Fitting a nanobody to a helical surface of dpoa decarboxylase

A surface that mixes hydrocarbon with charge poses two chemical problems at once. Its nonpolar side chains need a partner of matching shape, while any polar group that gives up water on binding needs a replacement hydrogen bond. The site considered here, on dpoa decarboxylase from Enterobacteriaceae, is such a surface, built from helices and their connecting loops. Our binder is a nanobody (VHH). Nothing here was measured in the laboratory: every structure and binding effect is a computed prediction.

Target sequence: MLKEDMFINNIHSRNQDRIHVKRVFDDISNKANRGCGLYYEIYQARLMRGIIEHTAKLKNSDANKLISYAASQGYEITEDRYNAAIKAEDECLAEITRAQ

Starting nanobody: EVQLVESGGGLVQPGGSLRLSCAASGRTDSIKTMAWFRQAPGQEREFVAGIYIVLGKTLYADSVRGRFTNSRDNSKNTLYLQMNSLRAEDTAVYYCAAANNFGFFRRKSTEAYDYWGQGTLVTVSS

Co-folded model of the target and the binder:
């Protein structure tokens, strides 16, 4: 398998290394994975929240690269997808609280 | 820092049209969302229209859908609101707002926005 993230980024930009996008995503994913236990809903919500929070720190060109990479990993960043993930987390946490 | 300056407000008859502009200056390359809010006398600010700059989506409040068009000039960091078929209930001060984050969960809420303009008055009256 050839390197997908190299061909997505245009080859003319030698000063922009989009390989860092995978590292950024993996760092956010590792942070989201800490403390989520066995609950995918919590992990997913924290991952998507982390991605969105990180893009606030980025110029829009770099934010677009991270969003595109996240979509390639199954985490399309849209309002509906994000809000559904947050709602699923909230419901999951409520169930955990009720179960004692 | 980001500065937002609205213009284009005025007096117009019902059924008329008006175009508002919001010029953004300063550190605009990190703005993820821009929006228009309005505030009628005695009311809270309400969401009118928004745009996700990186995602390229435009959004409208139900009360203005089909009558108002949100658009952006990429070269000038300027957001426009074309208002057609104006009604008396559209009378308000219109505010431009911007944020460095997407504000998904709270995009229609004023707390989602970091920067605000001074407002421009639109009066729809016969």
């Amino acid at each position: 398998m050839l390197k997908e993230d190299m061909f997505i980024n245009n080859i003319h930009s030698r000063n922009q290394d989009r390989i860092h996008v995978k590292r950024v995503f993996d760092d956010i994913s590792n942070k989201a994975n800490r403390g989520c236990g066995l609950y995918y809903e919590i992990y997913q919500a924290r991952l998507m929240r982390g991605i969105i929070e990180h893009t606030a720190k980025l110029k829009n060109s770099d934010a677009n690269k991270l969003i595109s990479y996240a979509a390639s990993q199954g985490y399309e960043i849209t309002e509906d997808r994000y809000n559904a993930a947050i709602k699923a987390e909230d419901e999951c946490l409520a169930e955990i609280t009720r179960a004692q | 820092e980001v500065q937002l300056v609205e213009s284009g407000g005025g007096l117009v008859q019902p059924g008329g049209s008006l175009r508002l502009s919001c010029a953004a200056s300063g550190r605009t390359d990190s703005i993820k969302t821009m929006a228009w809010f309005r505030q009628a006398p005695g009311q809270e600010r309400e969401f009118v229209a928004g745009i996700y700059i990186v995602l390229g989506k435009t959004l409208y409040a139900d009360s203005v859908r089909g009558r108002f068009t949100n658009s952006r000039d990429n070269s000038k960091n300027t957001l426009y609101l074309q208002m057609n078929s104006l009604r008396a209930e559209d009378t308000a001060v219109y505010y431009c707002a911007a944020a460095n984050n997407f504000g998904f969960f709270r995009r229609k809420s004023t707390e989602a926005y970091d920067y605000w303009g001074q407002g421009t008055l639109v009066t729809v009256s016969s």

Residues are numbered sequentially along each chain, not by an antibody scheme. In the starting model, the binder's CDR1 residues D29, I31 and K32 all hydrogen-bond to target N60. In CDR2, V54 rests against target N60 and N64, and L55 against target I67. In CDR3, F102 meets target I52 and I67, F104 lies among target I52, I77, T78, E79 and Y82, and R107 forms a salt bridge with target E79. Each design is made from, and compared with, the best one so far, called the parent.

Design 1. The F104→P variant is predicted to leave this binder less able to bind the target. In the parent, this CDR3 phenylalanine lies against target I52, I77, T78, E79 and Y82. With proline, the binder cannot be placed reliably. Proline's small ring has little reach and restricts the backbone, so lost packing and a changed loop shape are both plausible causes.

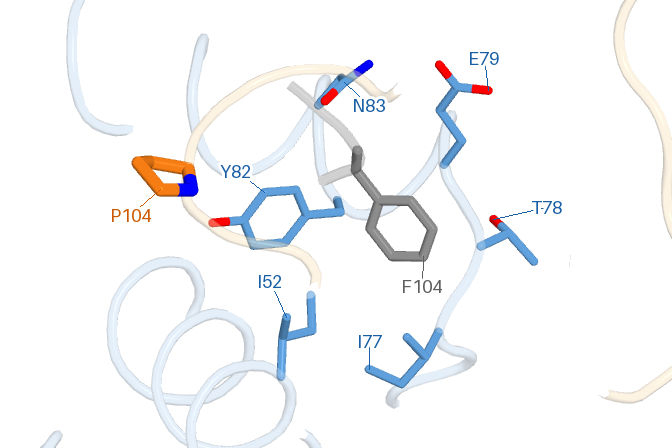
F104→P laid onto the parent's pose, with the old side chain gray, the new one orange, and target I52, I77, T78, E79, Y82 and N83 blue. The close-ups each come from a single predicted structure, whose polar contacts are dashed; the text goes by what most predictions agree on, which may be fewer bonds.

Design 2. If S30→G is made, the binder is expected to bind about equally well. Serine in this CDR1 position only grazes target L58, K59 and N60, and glycine does the same, which suggests that the hydroxyl contributes little. Elsewhere, binder Y52 and F105 gain contact with target E79 and Y82, respectively, while binder L55 leaves target I67. The mutation is not kept.

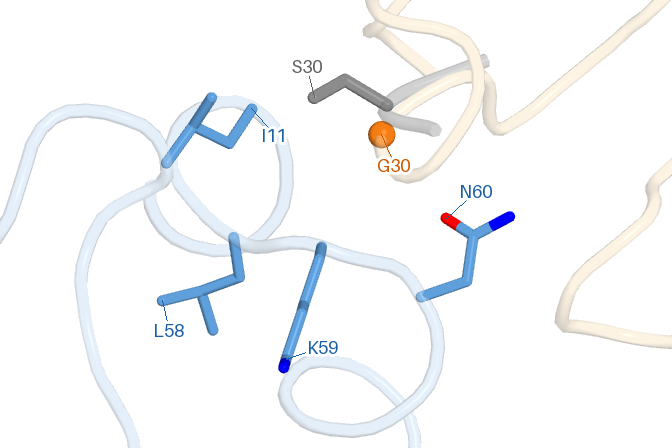
S30→G beside target L58, K59 and N60.

Design 3. Carrying F104→I, the nanobody is predicted to be a weaker binder than the parent. No dependable pose shows what becomes of the contacts around target I52, I77 and Y82. Isoleucine is nonpolar too, but shorter and branched, so hydrophobicity alone seems unable to replace the flat ring.

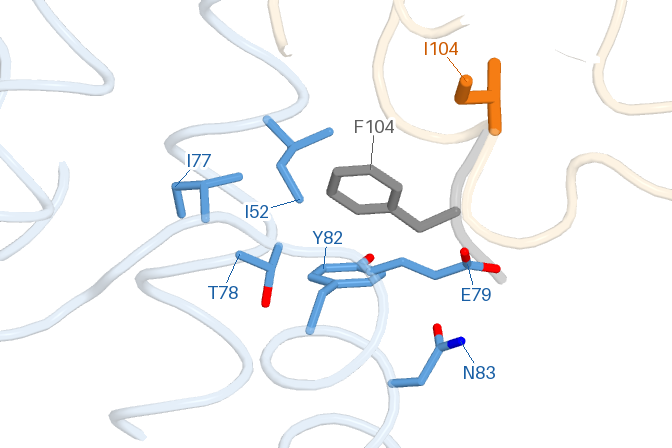
F104→I laid onto the parent's pose, among target I52, I77, E79 and Y82.

Design 4. The D29→S variant is computed to bind less well. Binder D29, in CDR1, lies against target K59 and shares a backbone-to-backbone hydrogen bond with target N60. The variant's pose is uncertain. Serine could in principle keep the backbone bond, so the likelier loss is the negative charge beside the lysine.

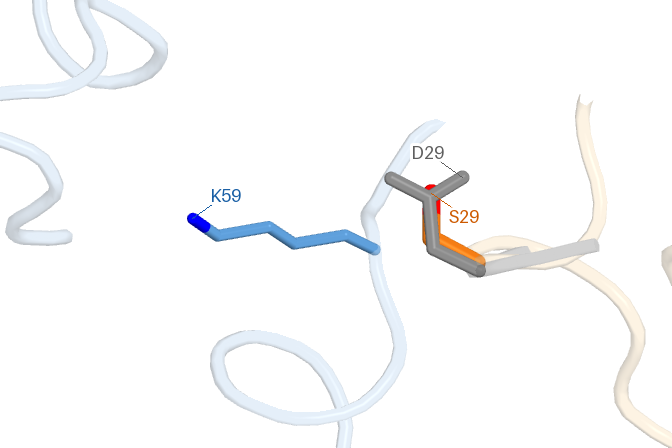
D29→S next to target K59.

Design 5. If I53→P is made, the prediction is poorer binding. Binder I53, in CDR2, makes only glancing contact with target N60, and the variant has no trustworthy pose. So slight a contact does not explain the loss. Proline may instead distort the loop that presents binder V54 and L55.

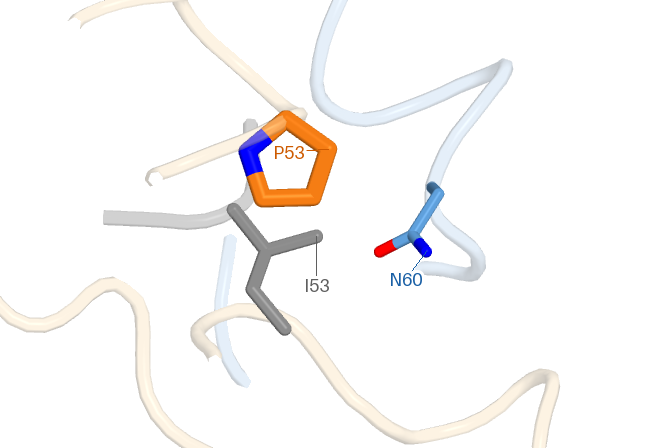
I53→P near target N60.

Design 6. Carrying S30→L, the nanobody is modelled as much the same binder as the parent, which stays in place. Serine skims target L58, K59 and N60, and where leucine would sit is unresolved. Adding aliphatic bulk here brings no evident benefit.

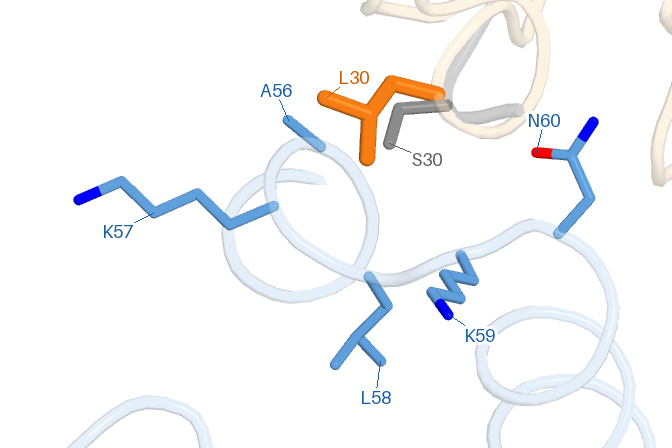
S30→L alongside target A56, K57, L58, K59 and N60.

Design 7. The variant with S30→I and N100→W is predicted to be less able to bind. In the parent, binder S30 brushes target L58, K59 and N60, and binder N100, in CDR3, just reaches target A56. The double mutant cannot be positioned with confidence. Either larger side chain might fit poorly, but their effects cannot be separated.

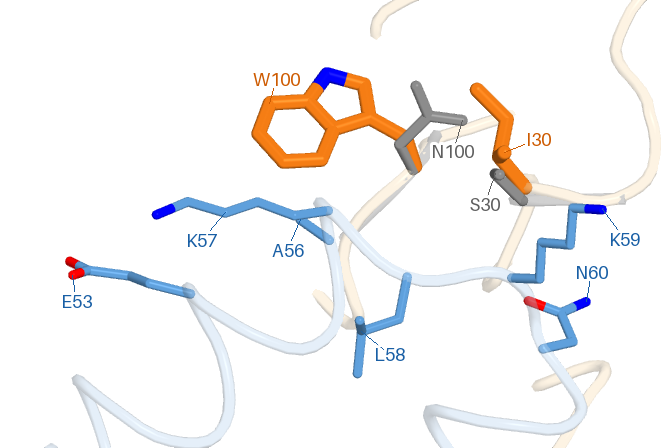
S30→I and N100→W laid onto the parent's pose, with target E53 and A56 through N60.

Design 8. If S30→Y is made, the binder is expected to bind far better. Where serine made only marginal contact, tyrosine settles against target K57, L58 and K59. Lysine carries a long hydrocarbon stem beneath its charge, and a broad aromatic ring can cover such a surface while leaving its hydroxyl in water. That shape may explain why tyrosine helps where glycine and leucine do not. This design becomes the parent.

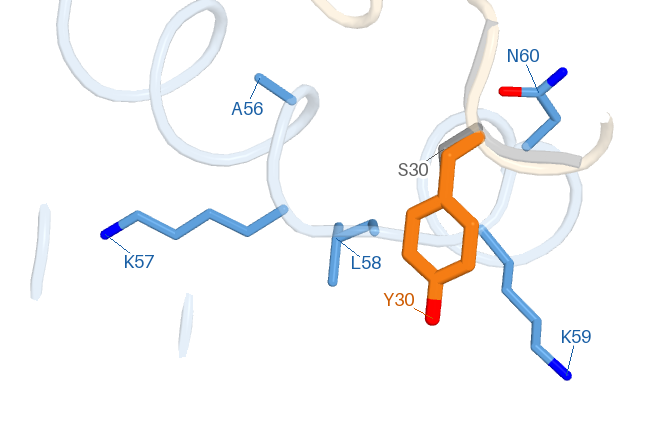
S30→Y with target A56, K57, L58, K59 and N60.

Design 9. Carrying K32→R, the nanobody is predicted to be a far weaker binder than its new parent. Binder K32 hydrogen-bonds to the backbone of target T55 and L58 and to N60, while lying against T55 and N60. Arginine gives no reliable pose. The charge is unchanged, so the likely problem is geometry: a wide, planar guanidinium group may not fit acceptors arranged around lysine's compact tip.

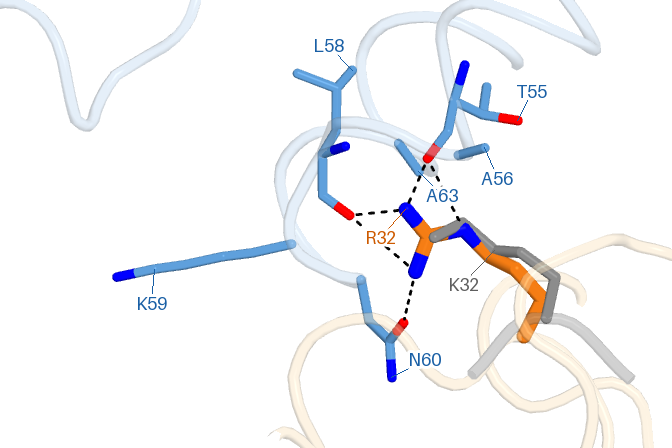
K32→R among target T55, L58, K59 and N60.

Design 10. The F104→P variant of this parent is computed to be far less able to bind. Proline holds no lasting contact with the target. Its neighbour, binder F105, shifts onto target I52, I77 and T78 and gives up target N83 and I86, while binder R107 loses its packing against target E79. The second ring thus covers part of the vacated patch, but apparently cannot make up the loss.

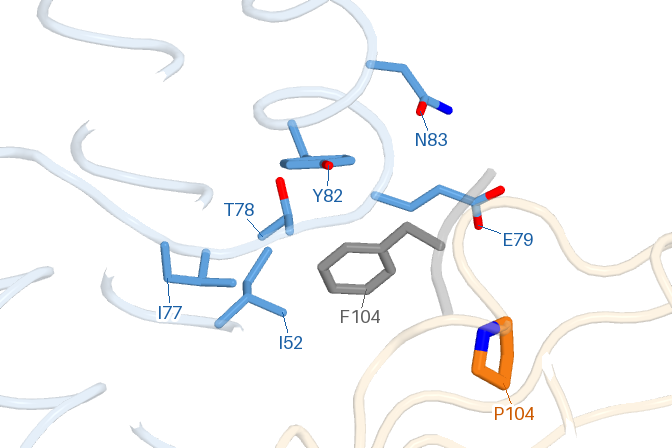
F104→P with target I52, I77, T78, E79, Y82 and N83.

Design 11. If F104→Y is made, the binder is expected to bind worse. Tyrosine keeps target I52 and Y82, and touches and hydrogen-bonds to target E53, but leaves I77, T78 and E79. Binder F105 again trades target N83 and I86 for I52, I77 and T78, and binder R107 again loses packing with target E79. The hydroxyl probably draws the ring toward a polar partner, and the new hydrogen bond seems not to repay the disturbed packing.

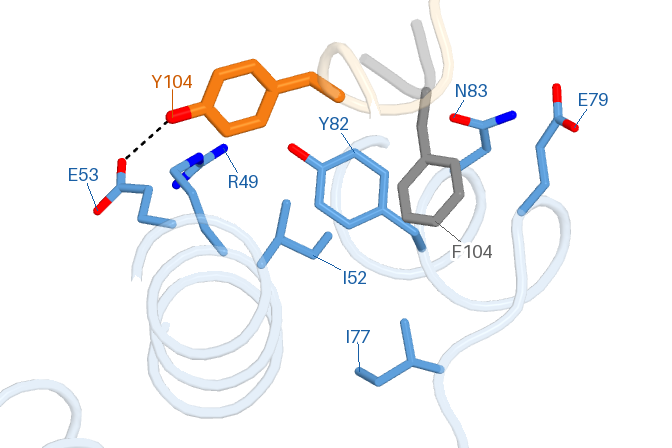
F104→Y among target I52, E53, I77, E79 and Y82.

Design 12. Carrying F104→P and F105→G, the nanobody is predicted to be a far weaker binder. The pair removes both the ring on the target's I52 and I77 patch and the ring against target Y82, N83 and I86, and no credible pose emerges. F104→P alone already causes a large predicted loss, so this says little about the glycine.

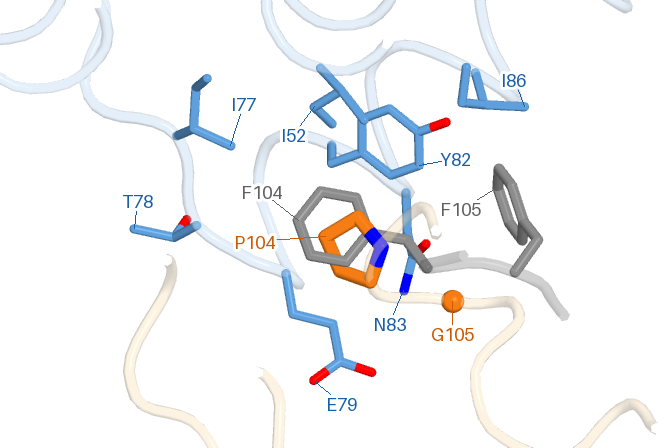
F104→P and F105→G with target I52, I77, E79, Y82, N83 and I86.

Design 13. The variant with N101→Q and F105→G, both in CDR3, is computed to be better able to bind. Binder N101 lightly touches target I52, E53 and A56, whereas glutamine brushes only A56. Binder position 105 gives up its packing against target Y82, N83 and I86, and its backbone now hydrogen-bonds to target E79. Glycine's flexibility may allow that approach, but neither mutation is tested alone, so neither can take the credit. Both pass into the new parent.

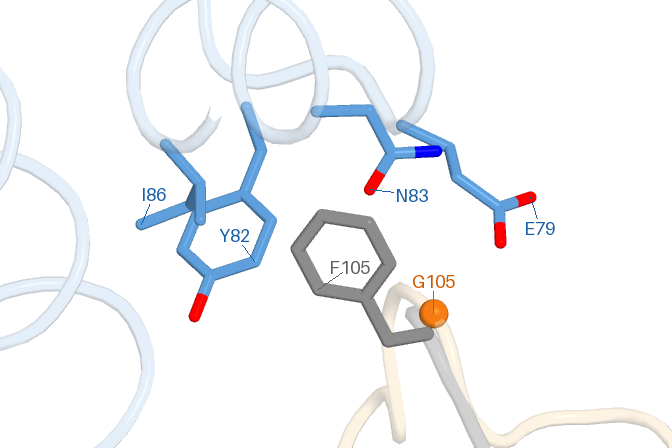
F105→G beside target E79, Y82, N83 and I86.

Design 14. If T58→I is made, the binder is expected to bind better. Neither threonine nor isoleucine at this CDR2 position stays in contact with the target, and the only contact change is that binder F102 leaves target I52. The contacts do not explain the gain. The mutation is carried forward, and this design is now the parent.

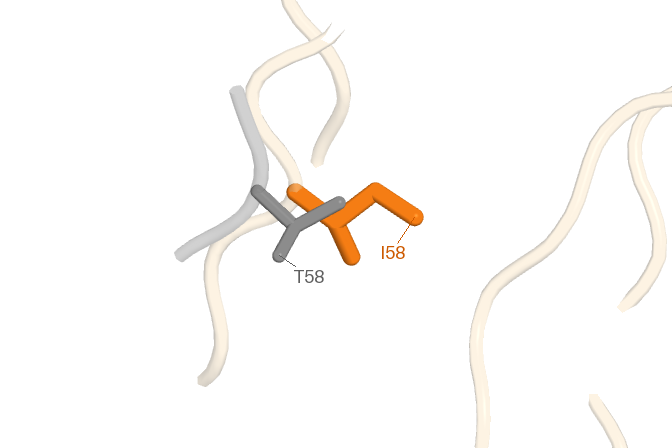
T58→I in the binder, with no target residue near enough to be drawn.

Design 15. Carrying F102→I and F104→P, the nanobody is modelled as a far weaker binder than the parent. Binder position 102 switches from target I67 to I52. Proline keeps target E79 and Y82 but loses I52, I77 and T78, and the bond from binder G105 to target E79 disappears. Given its earlier results, the proline could account for the drop, leaving the effect of F102→I unknown.

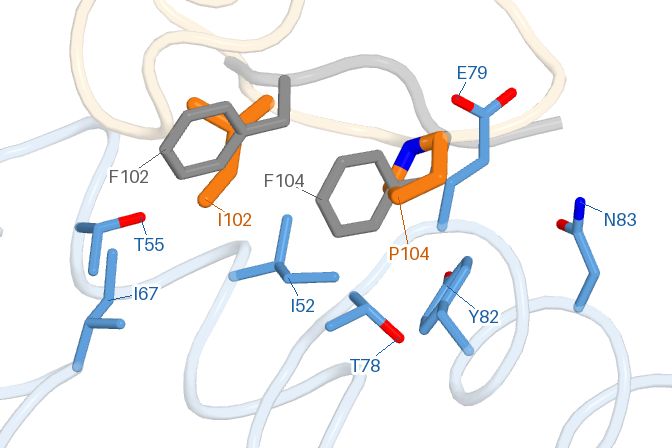
F102→I and F104→P with target I52, T55, I67, T78, E79 and Y82.

Design 16. The F104→P variant, with binder F102 left intact, is predicted to be far less able to bind. The parent's ring still spans target I52, I77, T78, E79 and Y82, whereas the variant's placement is uncertain. The gains made elsewhere do not appear to have made this ring dispensable.

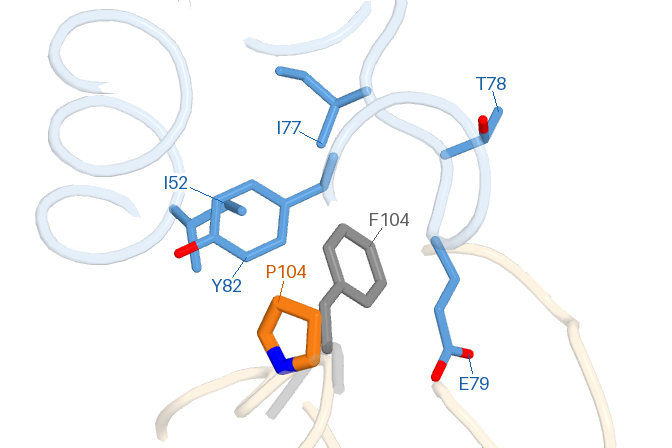
F104→P among target I52, I77, T78, E79 and Y82.

Design 17. If R107→I is made, the binder is expected to bind worse. Arginine forms a salt bridge with target E79, which the shorter, uncharged isoleucine scarcely reaches. Binder F102 gains contact with target T55, but that apparently does not offset the lost ion pair.

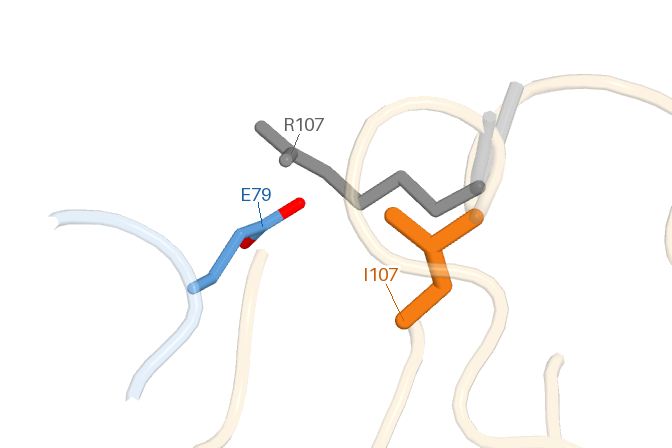
R107→I next to target E79.

The best design overall is design 14, which carries S30→Y, T58→I, N101→Q and F105→G. It is predicted to bind far better than the starting nanobody, and its interface is modelled with confidence.

Final sequence: EVQLVESGGGLVQPGGSLRLSCAASGRTDYIKTMAWFRQAPGQEREFVAGIYIVLGKILYADSVRGRFTNSRDNSKNTLYLQMNSLRAEDTAVYYCAAANQFGFGRRKSTEAYDYWGQGTLVTVSS

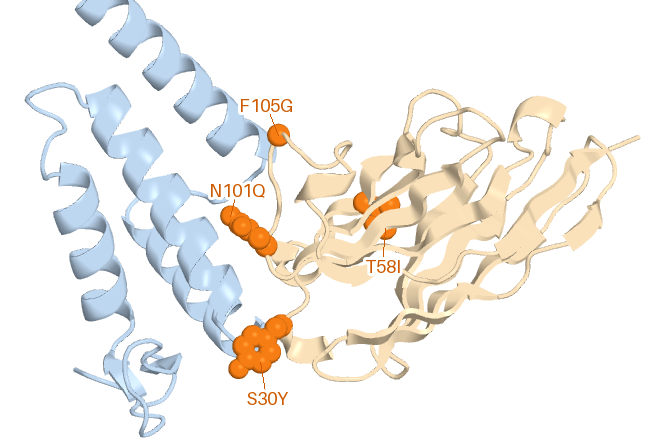
The whole final complex, with the target pale blue, the binder pale orange, and the side chains that differ from the start as orange spheres.

What does this target want from a binder? In CDR1, the predictions favor tyrosine at position 30 to cover target K57, L58 and K59, and aspartate at 29, which forms a salt bridge with target K59 in the final model. They also favor lysine at 32 for its hydrogen bonds to target T55, L58 and N60. In CDR3, they favor phenylalanine at 104 on the patch around target I52, I77 and Y82, and arginine at 107 opposite target E79.

In the final model, target E79 also takes hydrogen bonds from binder Y52 and the G105 backbone, and binder Q101 rests against target I52 and A56. Q101 and G105 are supported only as a pair, and binder I58 is favored for reasons the contacts do not reveal. Binder V54, L55 and F102 supply nonpolar packing along target N60, N64 and I67, though none is tested alone.

The predictions argue against proline at binder positions 53 and 104, and against trading the charges at 29 and 107 for serine and isoleucine. They also warn against seemingly conservative mutations at closely fitted positions: K32→R keeps the charge, F104→I the hydrophobicity and F104→Y the ring, yet each is predicted to weaken binding.